# Nanobody substitutions against a large polyvalent protein-associated domain

The target was a bacterial large polyvalent protein-associated domain-containing protein, possibly just one domain of it.

Target sequence: MDDILNKDERFRYMLLDRMRTDCEYYLGNGGRNARELWAGDEQLQIEYMVALYNSFDEDSKPQWLTLDEIYEFKELMCDNSYK

Starting nanobody (numbered sequentially, not by an antibody scheme): QVKLQQSGGGLVQPGGSLRLSCAASESISDFLAMGWYRQAPGNQRELVATITSSGVTRYADSVKGRFTISRDNAKNTVYLQMNNLEPGDTAVYYCNLLRFLGSRSFEDYWGQGTQVTVSS

A model of the two together, with the target as the first chain:
């Protein structure tokens, strides 16, 4: 976890965008396959995304993702009722 | 290994335009992010523009409204259109490719550099 948080703003911003795209694919055409997630695991994916999102100063937060949306991904991806 | 081949650049007068190109030796249609950095003599390398695989762009404040980053996945190439150039834009410009792999790994590649000189 700390290794990605110590990367520059470019890296963290682009990784968060990649991980968001992974979640959308996982829930859509990706068939809920955890190998499609950069972190390789649903819970770990969400933990990384929350940490990345919170690593940005308020004026640097991405305009294309909110913390509420990350928690929605958590609910949709980590609920055992789908397994 | 991915190789990045840069082209474009050169000497232009203030107010002029240039287009830089950066061609990758492999497909850029994966979850890749590419960008442009520049380094003037005596300074640290600074971010100019980035574009994600989903098409999200970001720019340094000093180039907003003048520079445009774009990508052509069919040609495995990213471009930097530079308009209304100023002497302060004089630098070596480097393209960068960041590829996020599975299993929490990544690759980070740099082009050879392209000189841009803005001088009357």
């Amino acid at each position: 976890m700390d290794d990605i948080l110590n990367k520059d703003e470019r890296f963290r911003y682009m990784l968060l965008d990649r991980m968001r795209t992974d979640c959308e694919y996982y829930l859509g055409n990706g068939g809920r396959n955890a190998r499609e997630l950069w972190a390789g695991d649903e819970q770990l994916q969400i933990e990384y995304m929350v940490a990345l999102y919170n690593s940005f100063d308020e004026d640097s937060k991405p305009q294309w993702l909110t913390l509420d949306e990350i928690y929605e991904f958590k609910e949709l991806m980590c609920d055992n009722s789908y397994k | 290994q991915v190789k990045l081949q840069q082209s474009g650049g050169g000497l232009v007068q203030p107010g002029g335009s240039l287009r830089l190109s950066c061609a990758a030796s492999e497909s850029i249609s994966d979850f890749l992010a590419m960008g442009w950095y520049r380094q003037a003599p005596g300074n640290q390398r600074e971010l100019v523009a980035t574009i994600t695989s989903s098409g999200v762009t970001r720019y340094a404040d000093s180039v907003k409204g003048r520079f445009t980053i774009s990508r052509d996945n069919a040609k495995n190439t990213v471009y930097l259109q530079m308009n209304n150039l100023e002497p302060g834009d004089t630098a070596v410009y480097y393209c960068n490719l960041l590829r996020f792999l599975g299993s929490r790994s990544f690759e980070d590649y740099w082009g050879q550099g392209t000189q841009v000189t803005v001088s009357s």

Nothing here was measured: every structure and every effect on binding is a prediction.

## Step 1: R58M

Binder Arg58, in CDR2, formed a salt bridge with target Glu9 and lay against Tyr13. Here R58M sharply lowered predicted binding. No reliable pose emerged, perhaps because this template depended on the charge pair.

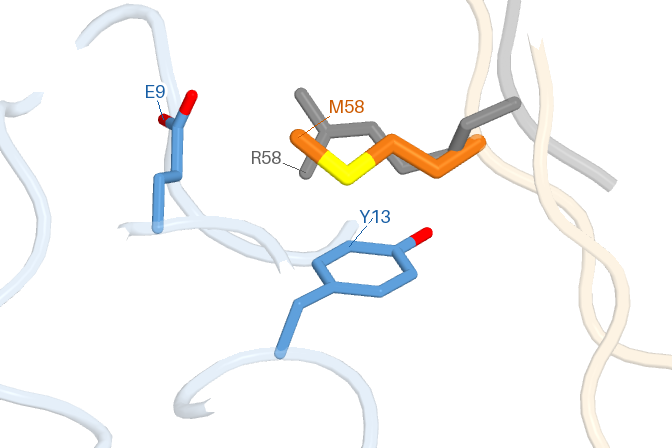
R58M near target Glu9 and Tyr13, with the old side chain gray, the new one orange and target residues blue. Dashes in these pictures mark polar contacts in a single prediction; the text follows the consensus of the predictions, so the two can differ.

## Step 2: L32F, V56N and L98I

Binder Leu32 (CDR1) and Val56 (CDR2) had no consistent contacts, while Leu98 (CDR3) rested on target Phe11 and Met14. Together the substitutions boosted predicted affinity and became the template.

Phe32 reached target Arg18, Ile98 kept only Phe11, and Asn56 stayed unengaged. Ring packing against arginine may have helped, but no substitution was isolated.

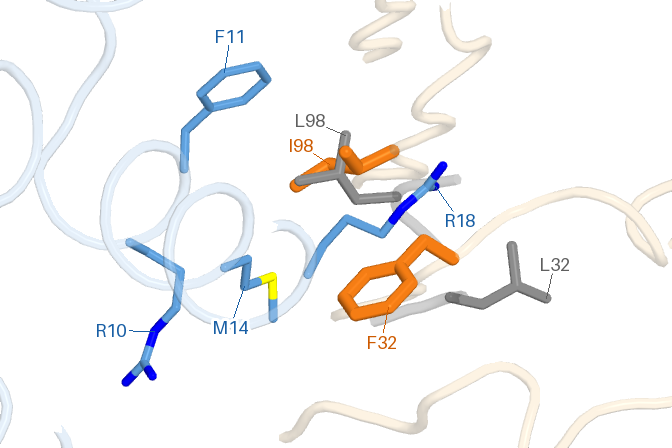
L98I and L32F with target Arg10, Phe11, Met14 and Arg18.

## Step 3: F100Y

Binder Phe100, in CDR3, nestled against target Phe11, Met14, Leu15 and Arg18. With F100Y, the modelled complex was much looser.

The pose shifted, leaving Tyr100 touching only target Trp38. The largely nonpolar patch probably accommodated the hydroxyl poorly.

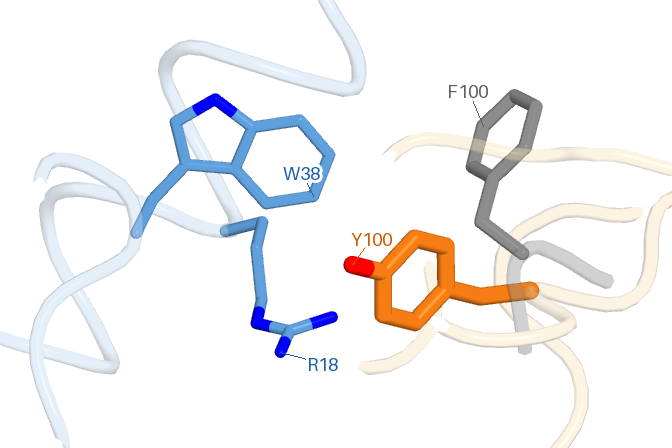
F100Y near target Arg18 and Trp38, with the old binder laid onto the new pose.

## Step 4: R58M

In this template, binder Arg58 touched target Tyr13 but had no salt bridge. Predicted target engagement improved with R58M, which was carried forward.

Met58 made no consistent contact, but binder Tyr37 gained a hydrogen bond to target Asp8, and binder Thr50 settled against target Arg10. Unlike in step 1, there was no charge pair to lose, which may explain the reversal.

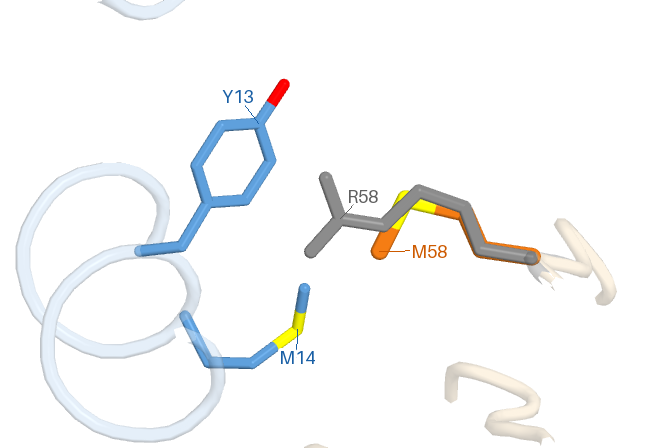
R58M near target Tyr13 and Met14, with the old binder laid onto the new pose.

## Step 5: F106Y

Binder Phe106, in CDR3, contacted target Ile4, Lys7 and Phe11. When F106Y was introduced, the predicted complex was weaker.

Tyr106 hydrogen-bonded to target Lys7 but left Ile4, and binder Asp108 lost its salt bridge to Lys7. The new bond apparently did not cover the losses.

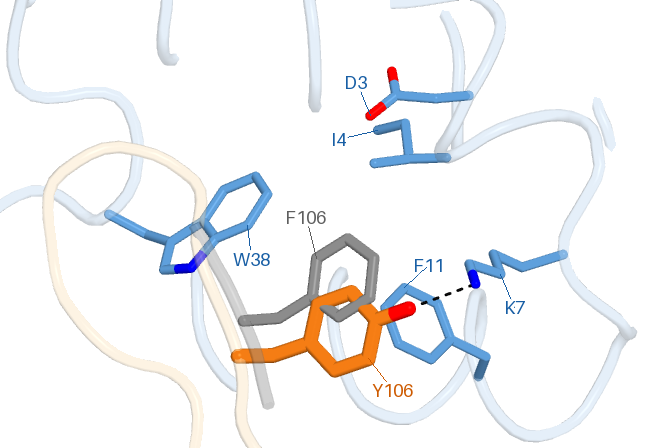
F106Y with target Ile4, Lys7 and Phe11.

## Step 6: T52S and F106Y

Binder Thr52, in CDR2, only grazed target Met14, and binder Phe106 sat as before. Here the pair raised predicted binding and became the template.

Tyr106 behaved as in step 5, while Ser52 lay against target Met14 and joined binder Ser54 and Asn56 in hydrogen-bonding to target Asp17. Only T52S distinguished the two steps, so dropping the methyl group probably let CDR2 seat better.

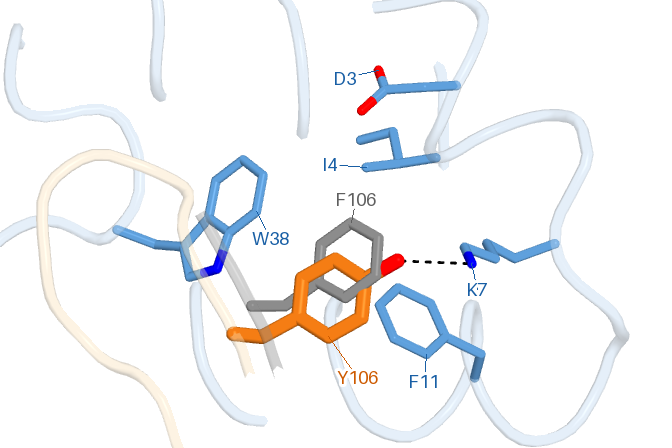
F106Y beside target Lys7 and Phe11.

## Step 7: R104L and Y106K

Binder Arg104, in CDR3, stretched across target Trp38, Ala39, Leu44 and Tyr48, and binder Tyr106 held target Lys7 and Phe11. The substitutions severely compromised predicted affinity.

In a shifted pose, Leu104 moved toward target Ile4 and Phe11, losing its backbone bond to Trp38. Lys106 kept only Phe11, possibly repelled by target Lys7. Either change could have been responsible.

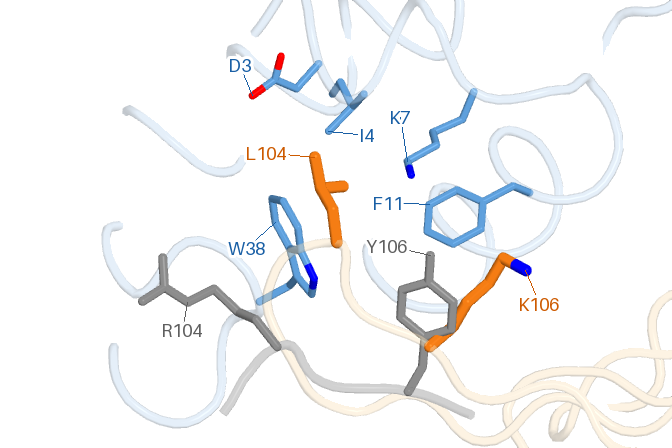
R104L and Y106K near target Ile4, Lys7, Phe11 and Trp38, with the old binder laid onto the new pose.

## Step 8: D30N, S54R and I98L

Binder Asp30 (CDR1) brushed target Arg18, binder Ser54 hydrogen-bonded to target Asp17 and Arg20, and binder Ile98 touched target Phe11. The variant was predicted to be on par with the template, which stayed.

Arg54 formed salt bridges with target Asp17 and Glu24 but sat near Arg20, so attraction and repulsion may have offset each other. Leu98 added target Arg10, and Asn30 had no lasting contact.

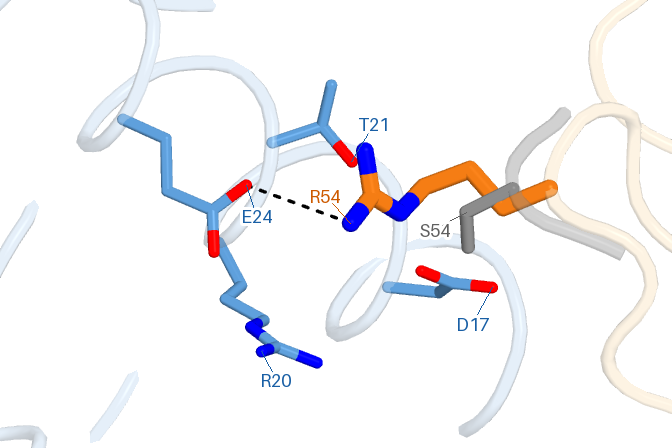
S54R among target Asp17, Arg20, Thr21 and Glu24.

## Step 9: M58L and S103K

Binder Met58 now lay along target Glu9, Arg10 and Tyr13, while Ser103 in the binder's CDR3 skimmed target Trp38. Predicted engagement was greatly reduced by the pair.

Leu58 kept only Tyr13, and Lys103 gained nothing. Binder Arg104 slipped off target Ala39 and Leu44, suggesting a disturbed CDR3, though the two effects could not be separated here.

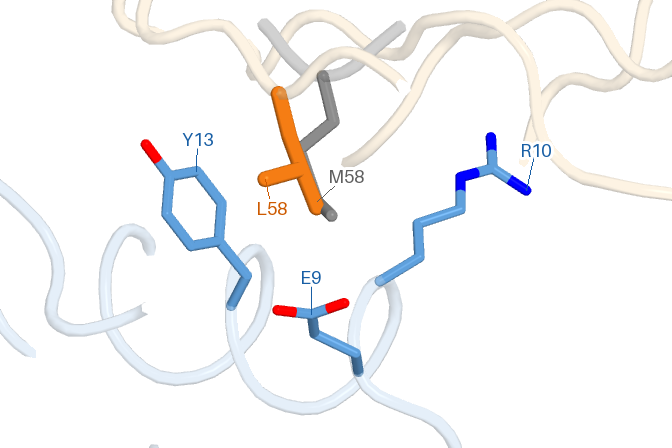
M58L with target Glu9, Arg10 and Tyr13.

## Step 10: A33L

Binder Ala33, in CDR1, sat against target Met14. With A33L in place, the modelled complex was far weaker.

Leu33 also reached target Arg10, but binder Ser52 and Ser54 lost their bonds to target Asp17. The extra bulk probably pushed CDR2 away.

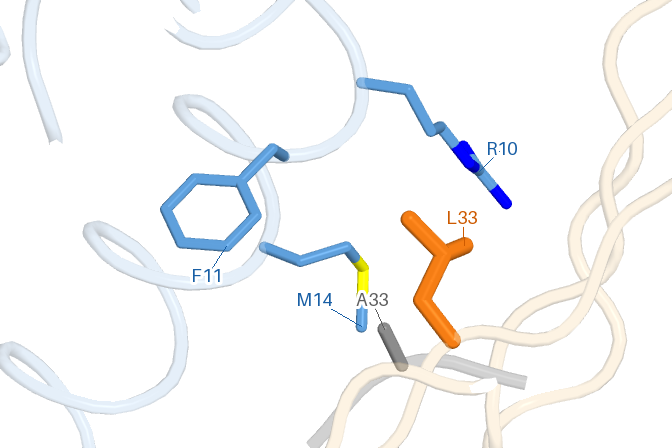
A33L with target Arg10, Phe11 and Met14.

## Step 11: D30T

Binder Asp30 made only glancing contact with target Arg18. Here D30T lowered predicted binding substantially.

Thr30 had no stable partner, and binder Arg104 lost its backbone bond to target Trp38. The local contacts did not explain so large a drop.

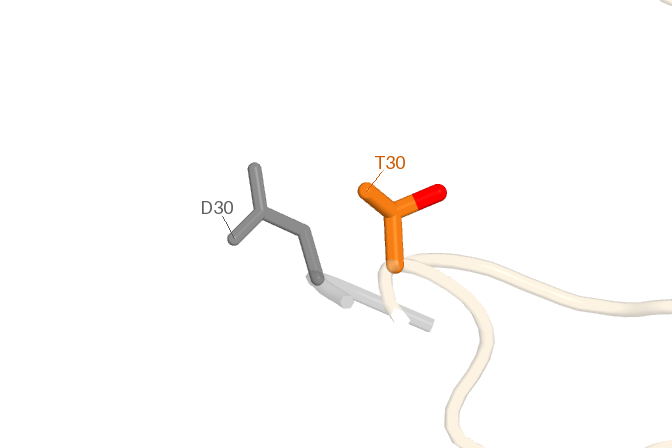
D30T, with no target residue close enough to be drawn.

## Step 12: T50P and R104K

Binder Thr50, in CDR2, hydrogen-bonded to target Arg10 and touched Met14, while binder Arg104 covered the target's Trp38 patch. These substitutions badly compromised predicted affinity.

Lys104 kept arginine's contacts, whereas Pro50 kept its packing but lost the hydrogen bond. That loss, or backbone strain from proline, was a plausible cause, though neither substitution was tested alone.

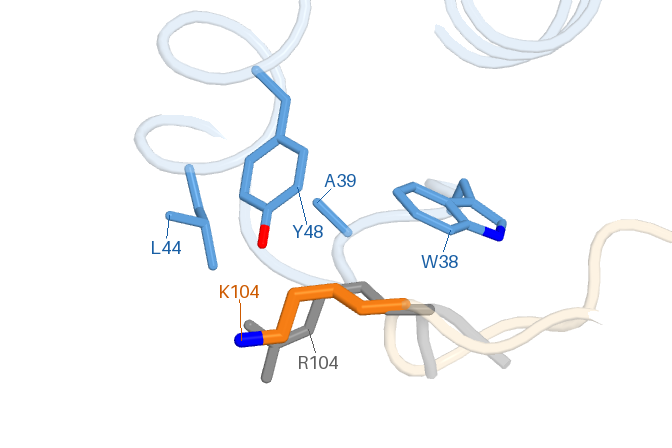
R104K with target Trp38, Ala39, Leu44 and Tyr48.

## Step 13: A33V

Binder Ala33 again started against target Met14. The A33V complex was predicted to be much looser than the template's.

Val33 still touched Met14, but binder Asn96 lost a backbone bond to target Arg10. Together with A33L, this suggested little room beyond a methyl group.

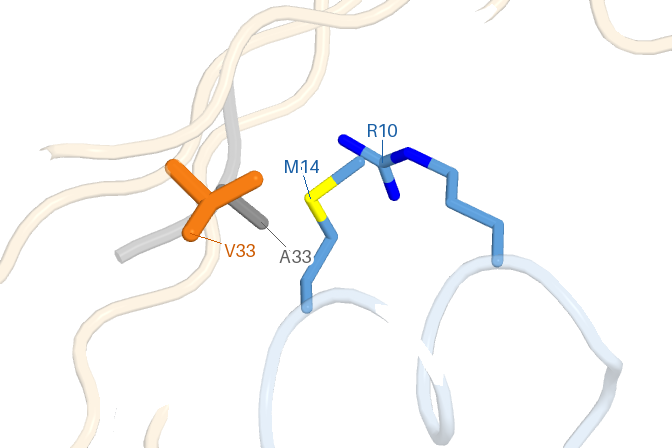
A33V with target Arg10 and Met14.

## Step 14: D30E and F100L

Binder Asp30 lightly touched target Arg18, and binder Phe100 rested on target Arg18 and Trp38. Modelled engagement was reduced with the pair.

Glu30 found no regular partner, and Leu100 scarcely reached either target residue. Leucine may have underfilled the site, although position 30 had also proved sensitive.

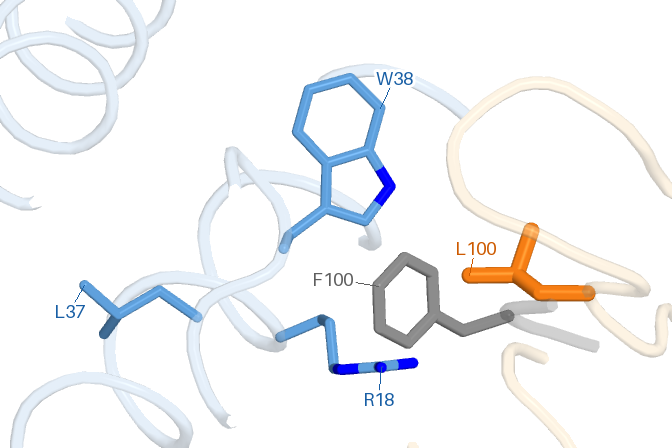
F100L with target Arg18, Leu37 and Trp38.

## Step 15: F32Y

Binder Phe32 now contacted target Phe11, Met14, Leu15 and Arg18. When F32Y was introduced, the predicted complex was tighter, and it became the template.

Tyr32 kept Arg18 and hydrogen-bonded to target Thr21 and to both the backbone and side chain of Asp17. Unlike at position 100, the hydroxyl found polar partners, which likely explained the gain.

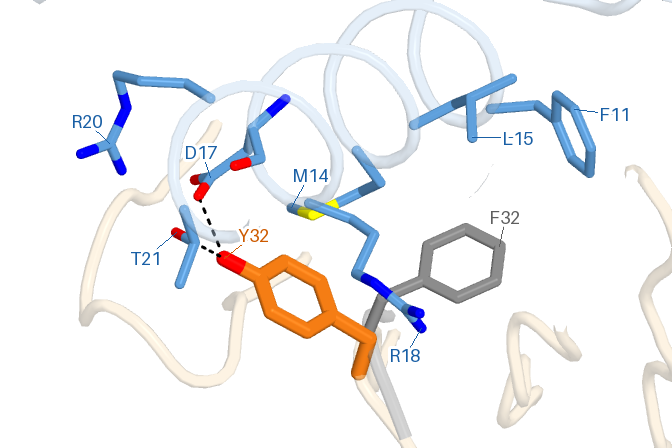
F32Y with target Met14, Asp17, Arg18 and Thr21.

## Step 16: S105L

Binder Ser105, in CDR3, made a backbone hydrogen bond to target Trp38. Here S105L lowered predicted binding.

Leu105 kept that bond but added no packing. Farther away, binder Tyr32 lost target Thr21 and binder Asn56 lost some packing, for no evident reason.

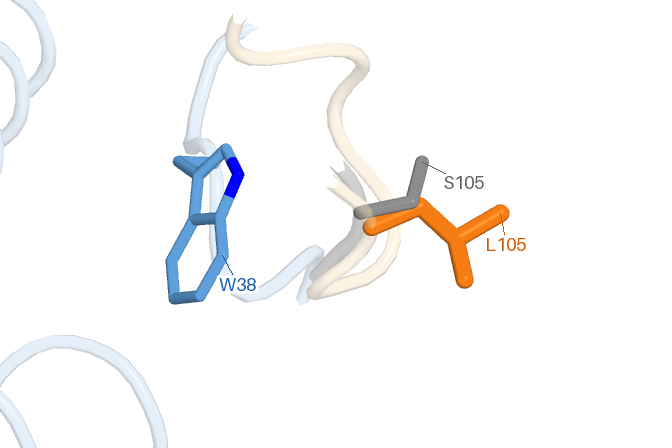
S105L beside target Trp38.

## Step 17: S54F and M58K

Binder Ser54 bonded to target Asp17 and Arg20, and binder Met58 lay over target Glu9, Arg10 and Tyr13. The pair compromised predicted affinity.

Neither new side chain held a contact, and binder Ser52 lost its bond to target Asp17. Phenylalanine could not replace serine's hydrogen bonds, which may have mattered, but lysine could also have contributed.

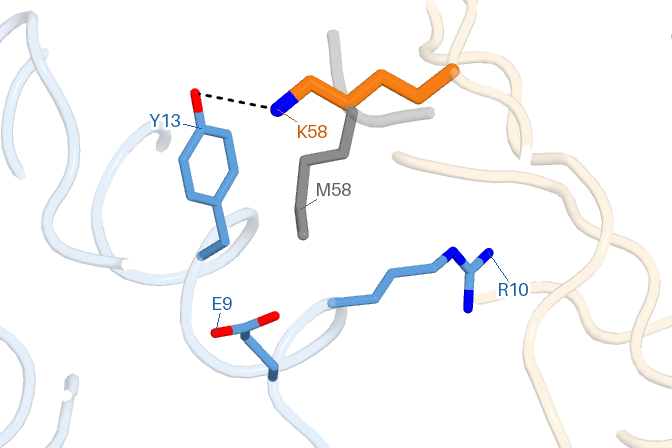
M58K near target Glu9, Arg10 and Tyr13.

## Step 18: M58L

Binder Met58 still spanned target Glu9, Arg10 and Tyr13. With M58L, predicted binding was about level with the template, which was retained.

Leu58 kept Glu9 and Tyr13, apparently an adequate nonpolar replacement. This cast suspicion on S103K in step 9, although the template had since changed.

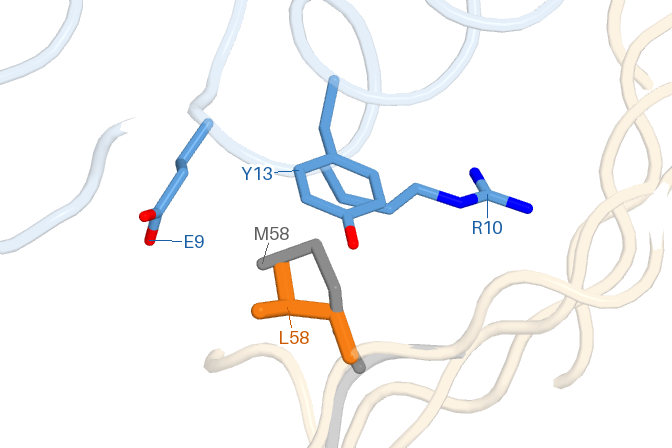
M58L beside target Glu9, Arg10 and Tyr13.

## Step 19: S54L, N56Y and L101F

Binder Ser54 and Asn56 both hydrogen-bonded to target Asp17, with Asn56 also touching Tyr13 and Trp64. Binder Leu101, in CDR3, made a backbone bond to target Trp38. Predicted engagement fell steeply with the three substitutions.

Phe101 kept its bond, but Leu54 hardly reached Asp17 and Tyr56 disengaged. The collapse of the polar network around Asp17 was a likely cause, though no substitution was isolated.

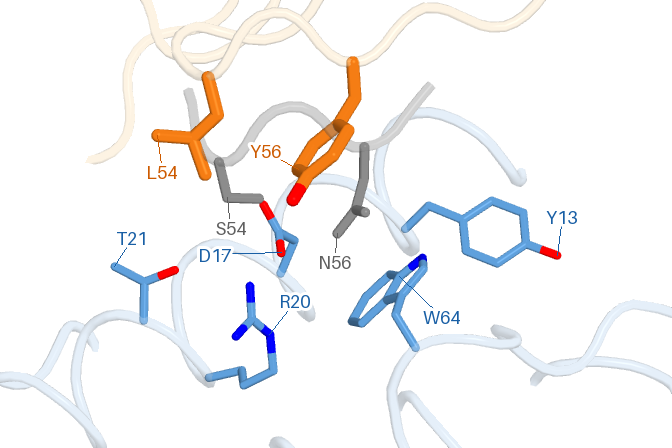
N56Y and S54L near target Tyr13, Asp17, Arg20 and Trp64.

## What the target wanted from a binder

The best design came from step 15 and carried L32Y, T52S, V56N, R58M, L98I and F106Y. It was predicted to bind far better than the start, with a confidently modelled interface.

Final sequence: QVKLQQSGGGLVQPGGSLRLSCAASESISDFYAMGWYRQAPGNQRELVATISSSGNTMYADSVKGRFTISRDNAKNTVYLQMNNLEPGDTAVYYCNLIRFLGSRSYEDYWGQGTQVTVSS

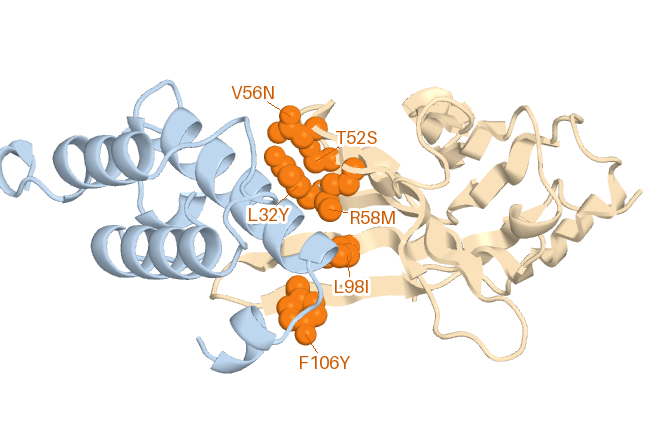
The final complex, with the target pale blue, the binder pale orange and side chains that differ from the start as orange spheres.

The predictions favored hydrogen-bonding side chains around target Asp17: binder Tyr32, plus the compact Ser52, Ser54 and Asn56. Against the target's Phe11 and Met14 patch, they favored nonpolar binder residues, with alanine at 33, isoleucine or possibly leucine at 98, and phenylalanine at 100. Binder Thr50 and Asn96 bonded to target Arg10, and methionine or leucine suited position 58 once its salt bridge was gone.

The binder's CDR3 held target Trp38 through backbone bonds from residues 101 and 103 to 105, with the long Arg104 covering the adjoining patch. Binder Tyr106 bonded to target Lys7 but appeared in an improved design only alongside Ser52.

The predictions argued against extra bulk at binder position 33, a hydroxyl at 100, threonine at 30 and leucine at 105. Less certainly, since they came only in combinations, they also disfavored proline at 50, lysine at 103 and large hydrophobic residues at 54 and 56.